# A minibinder against a TfoX N-terminal domain-containing protein

The binder covers a surface of strands and loops on a TfoX N-terminal domain-containing protein from Bacteroidota, where methionines, leucines and aromatic rings lie among positively charged side chains.

Target sequence: MAINQSQLDFIIDQLDGIGEFTHKRMFGGVGFFKDGIMFALLGNGIFNLRVDETNQEDFSAYGMKRFLATEEKKGLPYYEVPVDILEDKDQLTEWALKAFEVAVINKKK

Starting binder, 76 residues: MSVEERVKAKFKKFGFDAEDFPDAITEDEALEAILQSAIAREDKSLVKRVLEDAKGNPQLVKDLKEFIDYMGFSLN

Computed backbone of the complex, before any changes:
Amino acid sequence: MAINQSQLDFIIDQLDGIGEFTHKRMFGGVGFFKDGIMFALLGNGIFNLRVDETNQEDFSAYGMKRFLATEEKKGLPYYEVPVDILEDKDQLTEWALKAFEVAVINKKK
Amino acid sequence: MSVEERVKAKFKKFGFDAEDFPDAITEDEALEAILQSAIAREDKSLVKRVLEDAKGNPQLVKDLKEFIDYMGFSLN
């Protein structure tokens, strides 16, 4: 599936408040990395943040689901970001930095 | 065999239907898609089978292992 450059540019701009990060294409999507640790992904046109038990309820309260989840599959440990959060730089910054902390903790395991 | 036939065979080997993965048009892309599904299912044995199938291609193995790491998926 082709990457929508306008969507990617918007996401990069919205993440402005988290400090330095990089992104690279991978497995048909885009991975987002801070300090070399992946905290987010764009797949199938959907922007997702890294989750664990400490933050996933914030997403499920909005009715969001794990990336690639179905009735048959649990999905990956990345949840769709609600549009209301994605469009609010301050809230996105808060959620993305938490996702980064989750990713750091899980990297050490 | 044609590339299309090899891709279909790759999916079938792992119990998948290539028609469910229209964006995977090479054997490497098929393994990538299979790996994603295996992780989404939390199927450690399937992940290990994908890595074993890829072992003749060191660059692919590296890419698959990096993806597993990015997902925080444990093979233990």
């Amino acid at each position: 599936m082709a990457i929508n450059q306008s969507q990617l540019d918007f996401i990069i701009d919205q993440l402005d408040g988290i400090g330095e990060f990089t992104h690279k294409r991978m497995f048909g999507g885009v991975g987002f990395f801070k300090d070399g640790i992946m905290f987010a992904l764009l797949g199938n046109g959907i922007f997702n943040l890294r989750v664990d038990e400490t933050n996933q309820e914030d997403f499920s309260a909005y009715g969001m689901k794990r990336f690639l989840a179905t009735e048959e599959k649990k999905g990956l440990p990345y949840y769709e970001v609600p549009v209301d959060i994605l469009e609010d730089k301050d809230q996105l910054t808060e959620w993305a930095l938490k996702a980064f902390e989750v990713a750091v903790i899980n990297k050490k395991k | 065999m044609s590339v299309e036939e090899r891709v279909k065979a790759k999916f079938k080997k792992f119990g998948f239907d290539a028609e469910d993965f229209p964006d995977a048009i090479t054997e490497d892309e098929a393994l990538e898609a299979i790996l994603q599904s295996a992780i989404a299912r939390e199927d450690k044995s399937l992940v290990k089978r994908v890595l074993e199938d890829a072992k003749g291609n060191p660059q692919l193995v590296k890419d698959l292992k990096e993806f597993i790491d990015y997902m925080g998926f444990s093979l233990n």

Every structure and outcome here is a computational prediction, and binding has not been measured. Each variant mutates the parent, meaning the best binder so far, and is carried forward only if it ranks higher.

## Helix 2 and the target's loops

The first variant changes glutamate 32 to serine and isoleucine 39 to arginine in helix 2, and glutamate 66 to aspartate in helix 4. The original residues meet target Phe27, Leu76 and, faintly, Lys24, respectively. Predicted affinity is far lower. The binder has no reliable placement, so contacts cannot explain the loss.

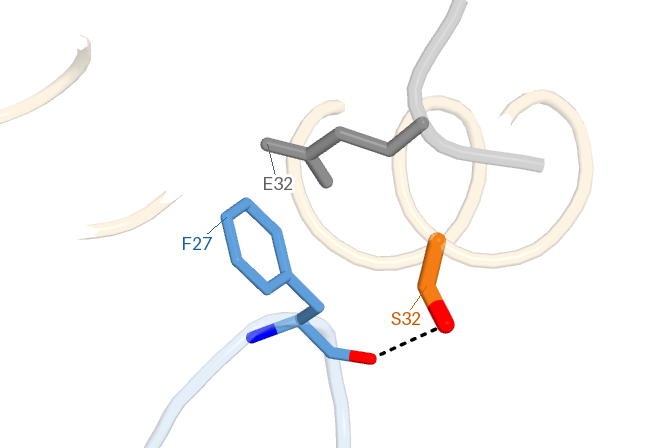
Glutamate 32 (gray) to serine (orange), with target Phe27 in blue. Each close-up shows one of several predicted models, with close polar atoms joined by dashes; the text follows the consensus of the predictions, so the two can differ.

Leucine 35 to valine, glutamate 42 to aspartate and methionine 71 to glutamate come next. Binder Leu35 rests on target Phe27, loop residue Glu42 on target Lys74, and Met71 of helix 4 on target Met38, Leu76 and Tyr78. The variant ranks far lower. The binder shifts, Val35 and Asp42 have no stable partners, and Glu71 bonds with target Arg50 and Tyr78. These polar links apparently cannot replace the lost packing.

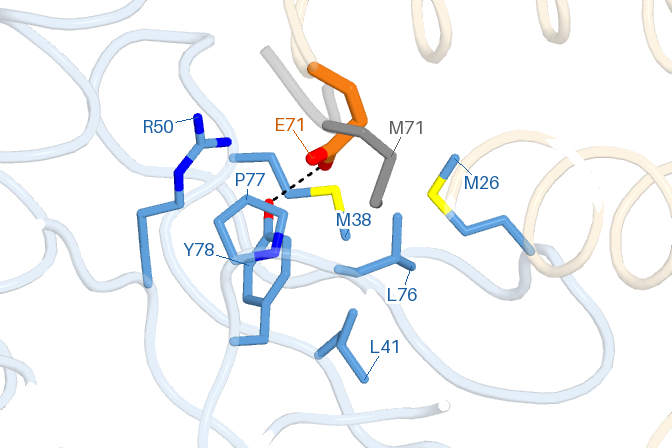
Methionine 71 to glutamate, among target Met38, Arg50, Leu76 and Tyr78.

Leucine 35 to phenylalanine, facing target Phe27, is paired with alanine 40 to leucine, where the backbone of helix 2 hydrogen-bonds to that of target Lys74 and Gly75. The pair is predicted to impair binding severely. No dependable complex emerges, though either larger side chain might crowd the interface.

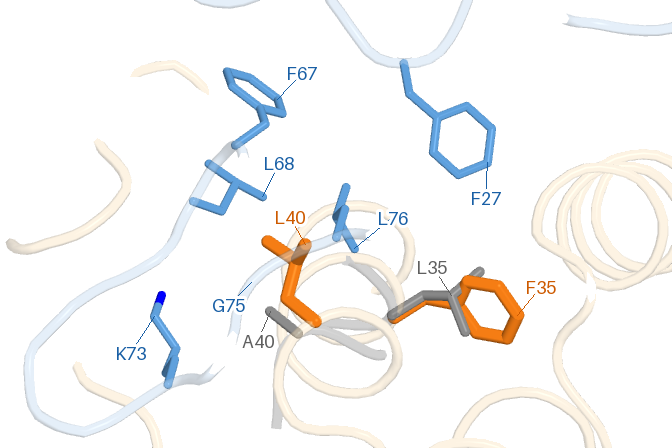
Alanine 40 to leucine and leucine 35 to phenylalanine, overlaid on the parent's pose near target Phe27 and Gly75.

Serine 37 to glutamate alters a helix 2 residue that only grazes target Lys73. This variant is predicted to bind more tightly and becomes the parent. The longer, negatively charged side chain forms a salt bridge with that lysine, the likely source of the gain. Binder Met71 also exchanges target Met38 for Pro77.

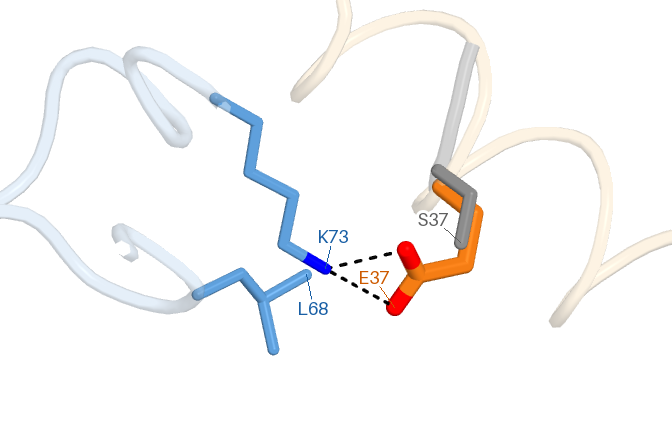
Serine 37 to glutamate, beside target Leu68 and Lys73.

## Around target Arg50 and Phe27

Two loop mutations follow: aspartate 43 to asparagine, at a position without a stable partner, and glycine 72 to serine, at one just reaching target Arg50. Predicted affinity is higher, and both are kept. Binder Ser72 hydrogen-bonds to the arginine while Asn43 stays unengaged. The new bond is a plausible reason, although neither mutation is tested alone.

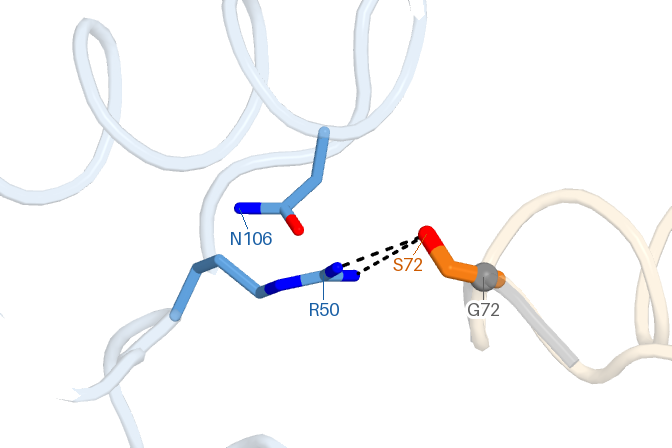
Glycine 72 to serine, near target Arg50 and Asn106.

Glutamate 32 to aspartate is combined with aspartate 63 to glutamate and tyrosine 70 to arginine, both in helix 4. Binder Glu32 lies against target Phe27, which Asp63 brushes. Binder Tyr70 nestles among target Met26, Phe33 and Met38 and hydrogen-bonds to Lys24. The combination is expected to hurt greatly. Its placement is uncertain, but arginine seems poorly suited to a hydrophobic site bordered by lysine.

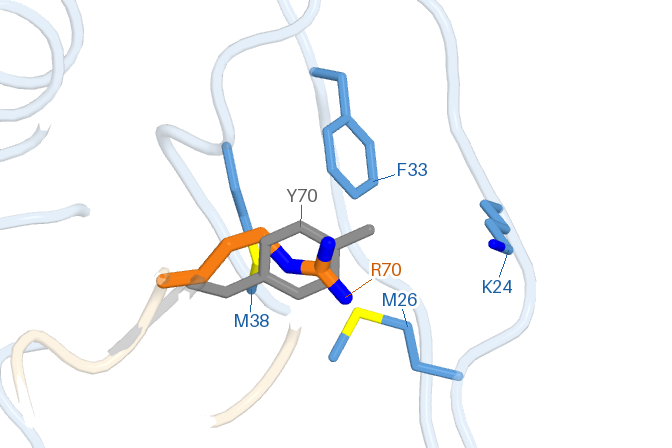
Tyrosine 70 to arginine, among target Lys24, Met26, Phe33 and Met38.

Alone, glutamate 32 to aspartate shortens a side chain lying against target Phe27. The variant is predicted to bind more weakly. Binder Asp32 still reaches the ring, but Leu35, Leu64 and Phe67 all lose it, suggesting that glutamate's extra methylene helps seat the ring between the binder's helices.

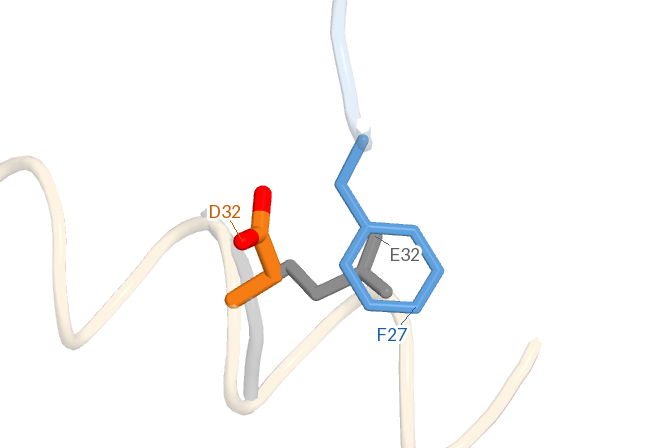
Glutamate 32 to aspartate, beside target Phe27.

Glutamate 32 to aspartate returns with glutamate 37 to valine and alanine 40 to leucine. In the parent, these positions meet target Phe27, Lys73, and the group of Leu68, Lys74 and Gly75, respectively. The result ranks far lower. No trustworthy arrangement is found, though valine cannot keep the salt bridge and leucine may obstruct the close approach of the backbones.

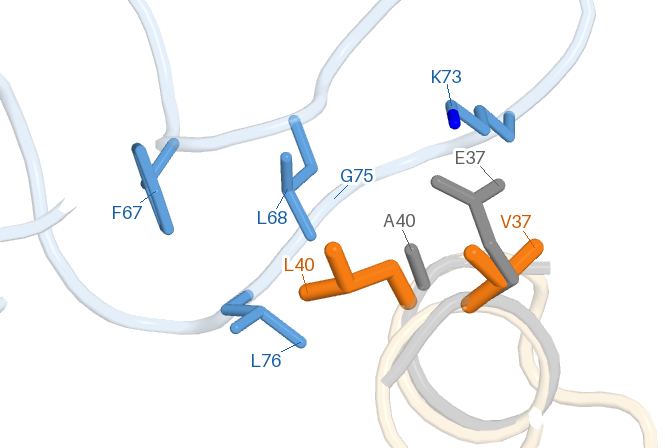
Alanine 40 to leucine and glutamate 37 to valine, overlaid on the parent's pose near target Leu68, Lys73 and Gly75.

## The adjoining faces of helices 2 and 4

Isoleucine 39 to glutamine, tyrosine 70 to glutamine and methionine 71 to isoleucine span both helices. Binder Ile39 touches target Leu76, Tyr70 the site around target Phe33, and Met71 target Leu76 through Tyr78. Predicted affinity is much lower. In a shifted complex, Gln39 skims the target, Gln70 keeps only target Met38 of its hydrophobic partners, and Ile71 keeps only target Leu76. Reduced nonpolar packing probably contributes.

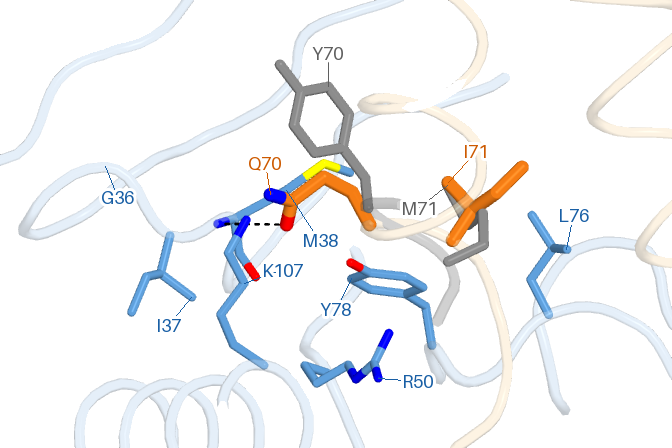
Tyrosine 70 to glutamine and methionine 71 to isoleucine, near target Met38, Leu76 and Tyr78.

Glutamine 36 to asparagine changes a helix 2 residue that leans on target Phe27 and hydrogen-bonds to its backbone. The mutation is predicted to impair binding sharply. Asparagine makes only glancing contact with target Phe27, Leu68 and Leu76, so the same amide on a shorter chain appears to lack the reach.

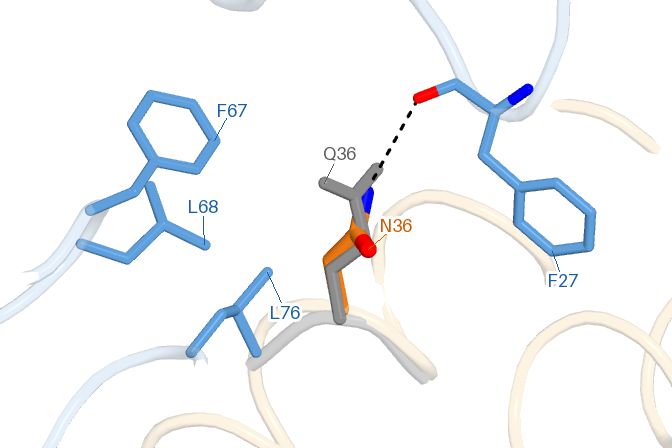
Glutamine 36 to asparagine, near target Phe27, Leu68 and Leu76.

Glutamate 32 to aspartate, at target Phe27, now accompanies alanine 40 to valine, at target Leu68, Lys74 and Gly75. This variant ranks far below the parent. It cannot be placed reliably, but since Asp32 alone costs less, even valine may be too bulky at position 40.

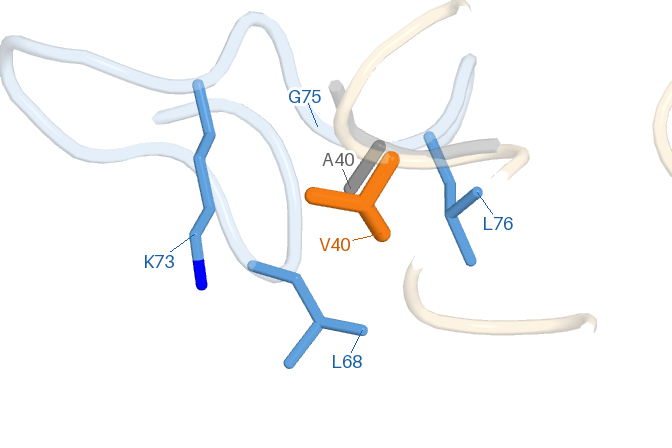
Alanine 40 to valine, near target Leu68, Lys73, Gly75 and Leu76.

Aspartate 23 to leucine alters a loop contact with target Met1, while methionine 71 to tyrosine alters one with target Leu76, Pro77 and Tyr78. Together they are expected to hurt badly. Binder Leu23 keeps its partner, Tyr71 loses the proline, and target Phe27 trades binder Leu35 and Gln36 for Ala24, Glu29 and Ala33. The larger residue at 71 may disturb the fit at a distance, though it is not isolated.

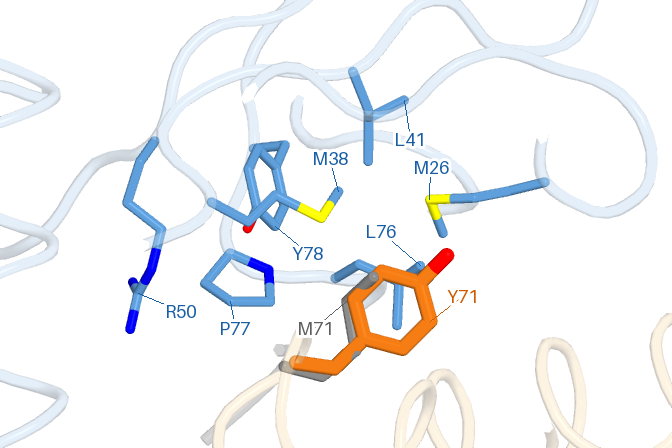
Methionine 71 to tyrosine, beside target Leu76, Pro77 and Tyr78.

Another variant joins alanine 40 to aspartate, glutamate 42 to isoleucine and tyrosine 70 to aspartate. The first two positions meet the target's Lys74 loop, and the third its Phe33 site. It is predicted to bind far more weakly. The binder moves: Asp40 loses the backbone bonds, Ile42 settles against target Leu68, Lys73 and Leu76, and Asp70 gives up target Lys24 and Met26. Charge is probably costly at the two closely packed sites.

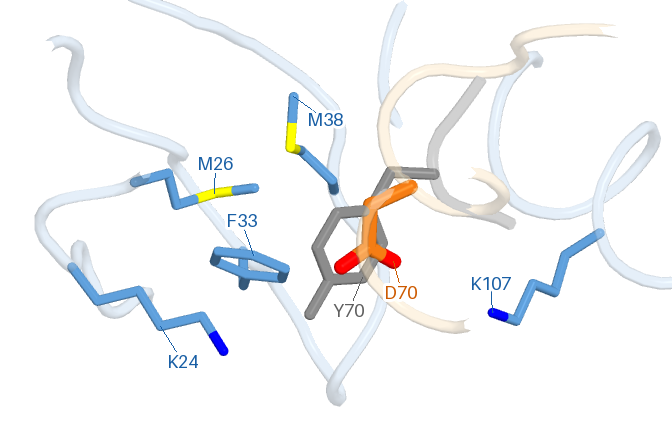
Tyrosine 70 to aspartate, near target Lys24, Met26, Phe33 and Met38.

Glutamate 32 to lysine, glutamate 42 to glycine and methionine 71 to phenylalanine replace contacts with target Phe27, Lys74, and Leu76 through Tyr78, respectively. The variant ranks much lower. Binder Lys32 and Phe71 retain those partners, but Gly42 disengages, and hydrogen bonds from Gln36 to target Phe27 and from Tyr70 to target Arg50 disappear. Keeping local contacts seems insufficient when the surrounding fit changes.

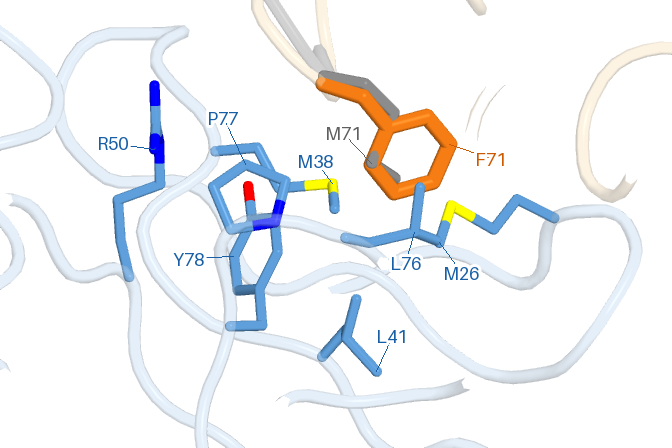
Methionine 71 to phenylalanine, near target Arg50, Leu76, Pro77 and Tyr78.

## Target Phe27 and the lysine rim

Glutamate 32 to serine comes with glutamate 66 to arginine and aspartate 69 to tryptophan. Binder Glu32 touches target Phe27, Glu66 brushes target Lys24, and Asp69 of helix 4 forms a salt bridge with target Lys107. Predicted affinity is far lower. Neither Arg66 nor Trp69 finds a lasting partner, and although Ser32 still meets target Phe27, binder Leu35 and Gln36 no longer pack there. A looser hold on that ring may explain the drop.

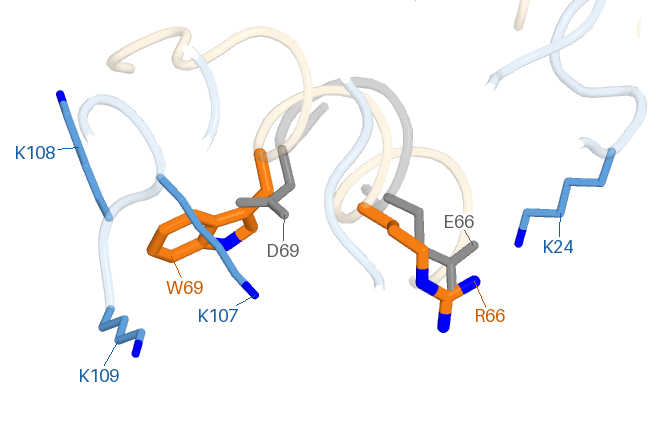
Aspartate 69 to tryptophan and glutamate 66 to arginine, near target Lys24 and Lys107.

Alanine 18 to proline, glutamine 36 to methionine and glutamate 66 to aspartate are made together. Binder Ala18 lies in a loop without steady target contact, Gln36 touches and hydrogen-bonds to target Phe27, and Glu66 grazes target Lys24. The set is predicted to improve binding and is carried forward. Binder Met36 lies against the ring without the hydrogen bond, while Pro18 and Asp66 have no stable partners. Given the asparagine result, reach and packing may matter more at 36 than the bond, though proline could also help by stiffening its loop.

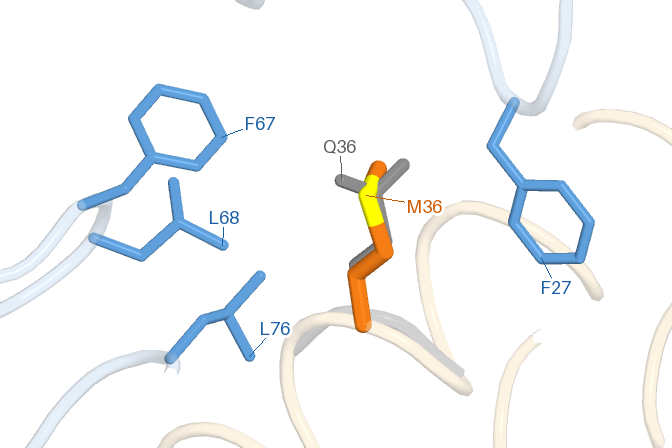
Glutamine 36 to methionine, near target Phe27, Leu68 and Leu76.

Glutamate 42 to isoleucine, now alone, changes the loop residue resting on target Lys74. Predicted affinity is about the same, so the parent stays. Isoleucine keeps the contact, which suggests that it depends little on charge.

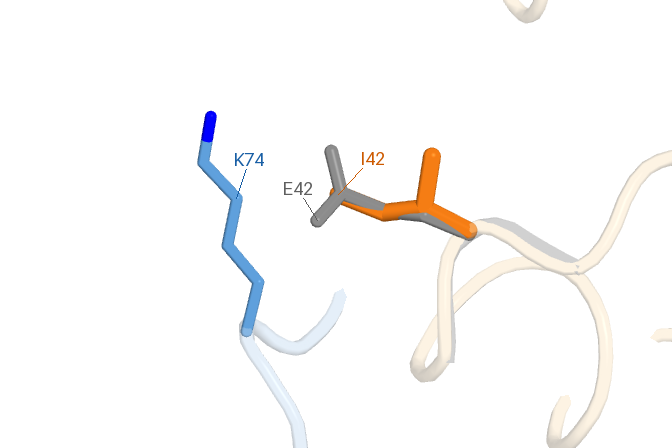
Glutamate 42 to isoleucine, beside target Lys74.

Leucine 35 to phenylalanine, also alone, replaces an aliphatic neighbor of target Phe27. The variant is predicted to bind much more weakly. The new ring hardly reaches that residue, and binder Met36 loses it too. Shape therefore seems to matter here beyond hydrophobicity.

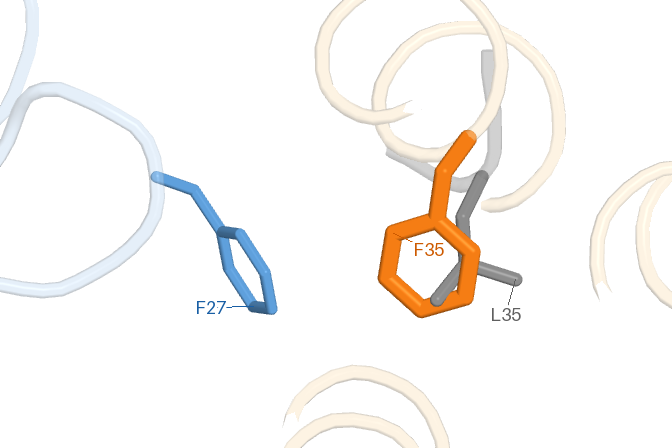
Leucine 35 to phenylalanine, beside target Phe27.

Aspartate 69 to lysine reverses the charge paired with target Lys107. The ranking is essentially unchanged, and the parent is retained. The salt bridge disappears, as does the hydrogen bond from binder Tyr70 to target Lys24. Both apparently add little, perhaps because water competes for these groups.

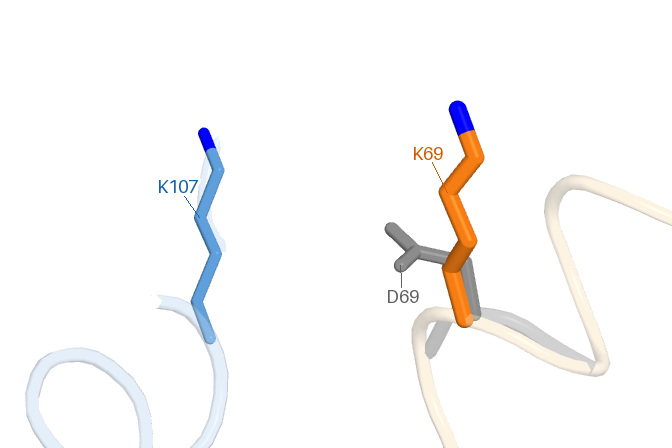
Aspartate 69 to lysine, near target Lys107.

## The whole interface

The best design ranks far higher than the start and has a confidently predicted interface. It carries the new residues Pro18, Met36, Glu37, Asn43, Asp66 and Ser72.

Final binder: MSVEERVKAKFKKFGFDPEDFPDAITEDEALEAILMEAIARENKSLVKRVLEDAKGNPQLVKDLKDFIDYMSFSLN

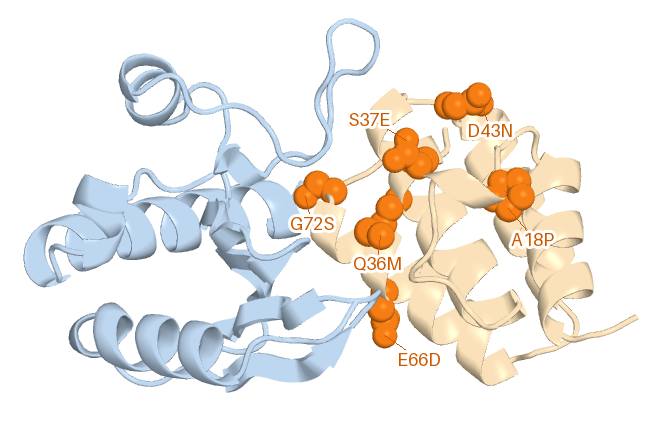
The final complex, with the target pale blue, the binder pale orange and side chains that differ from the start as orange spheres.

The predictions favor a close fit around target Phe27, built from binder Glu32, Leu35, Met36, Leu64 and Phe67. Position 35 does best as leucine, while 32 and 36 appear to need their length. Beside Ile39, which covers target Leu76, a small alanine at 40 suits the backbone pairing with target Lys74 and Gly75.

On helix 4, they favor aromatic Tyr70 against target Met26, Phe33 and Met38, and flexible, nonpolar Met71 against target Leu76 through Tyr78. At the rim, they favor an acid at 37 for target Lys73 and probably a small hydrogen-bonding residue at 72 for target Arg50. Binder position 42 tolerates isoleucine, and 69 tolerates lysine.

The clearest changes to avoid are shortening 32 or 36 and placing phenylalanine at 35. Enlarging 40, making 39 polar and replacing 70 or 71 also look unfavorable, although that evidence comes only from combined mutations.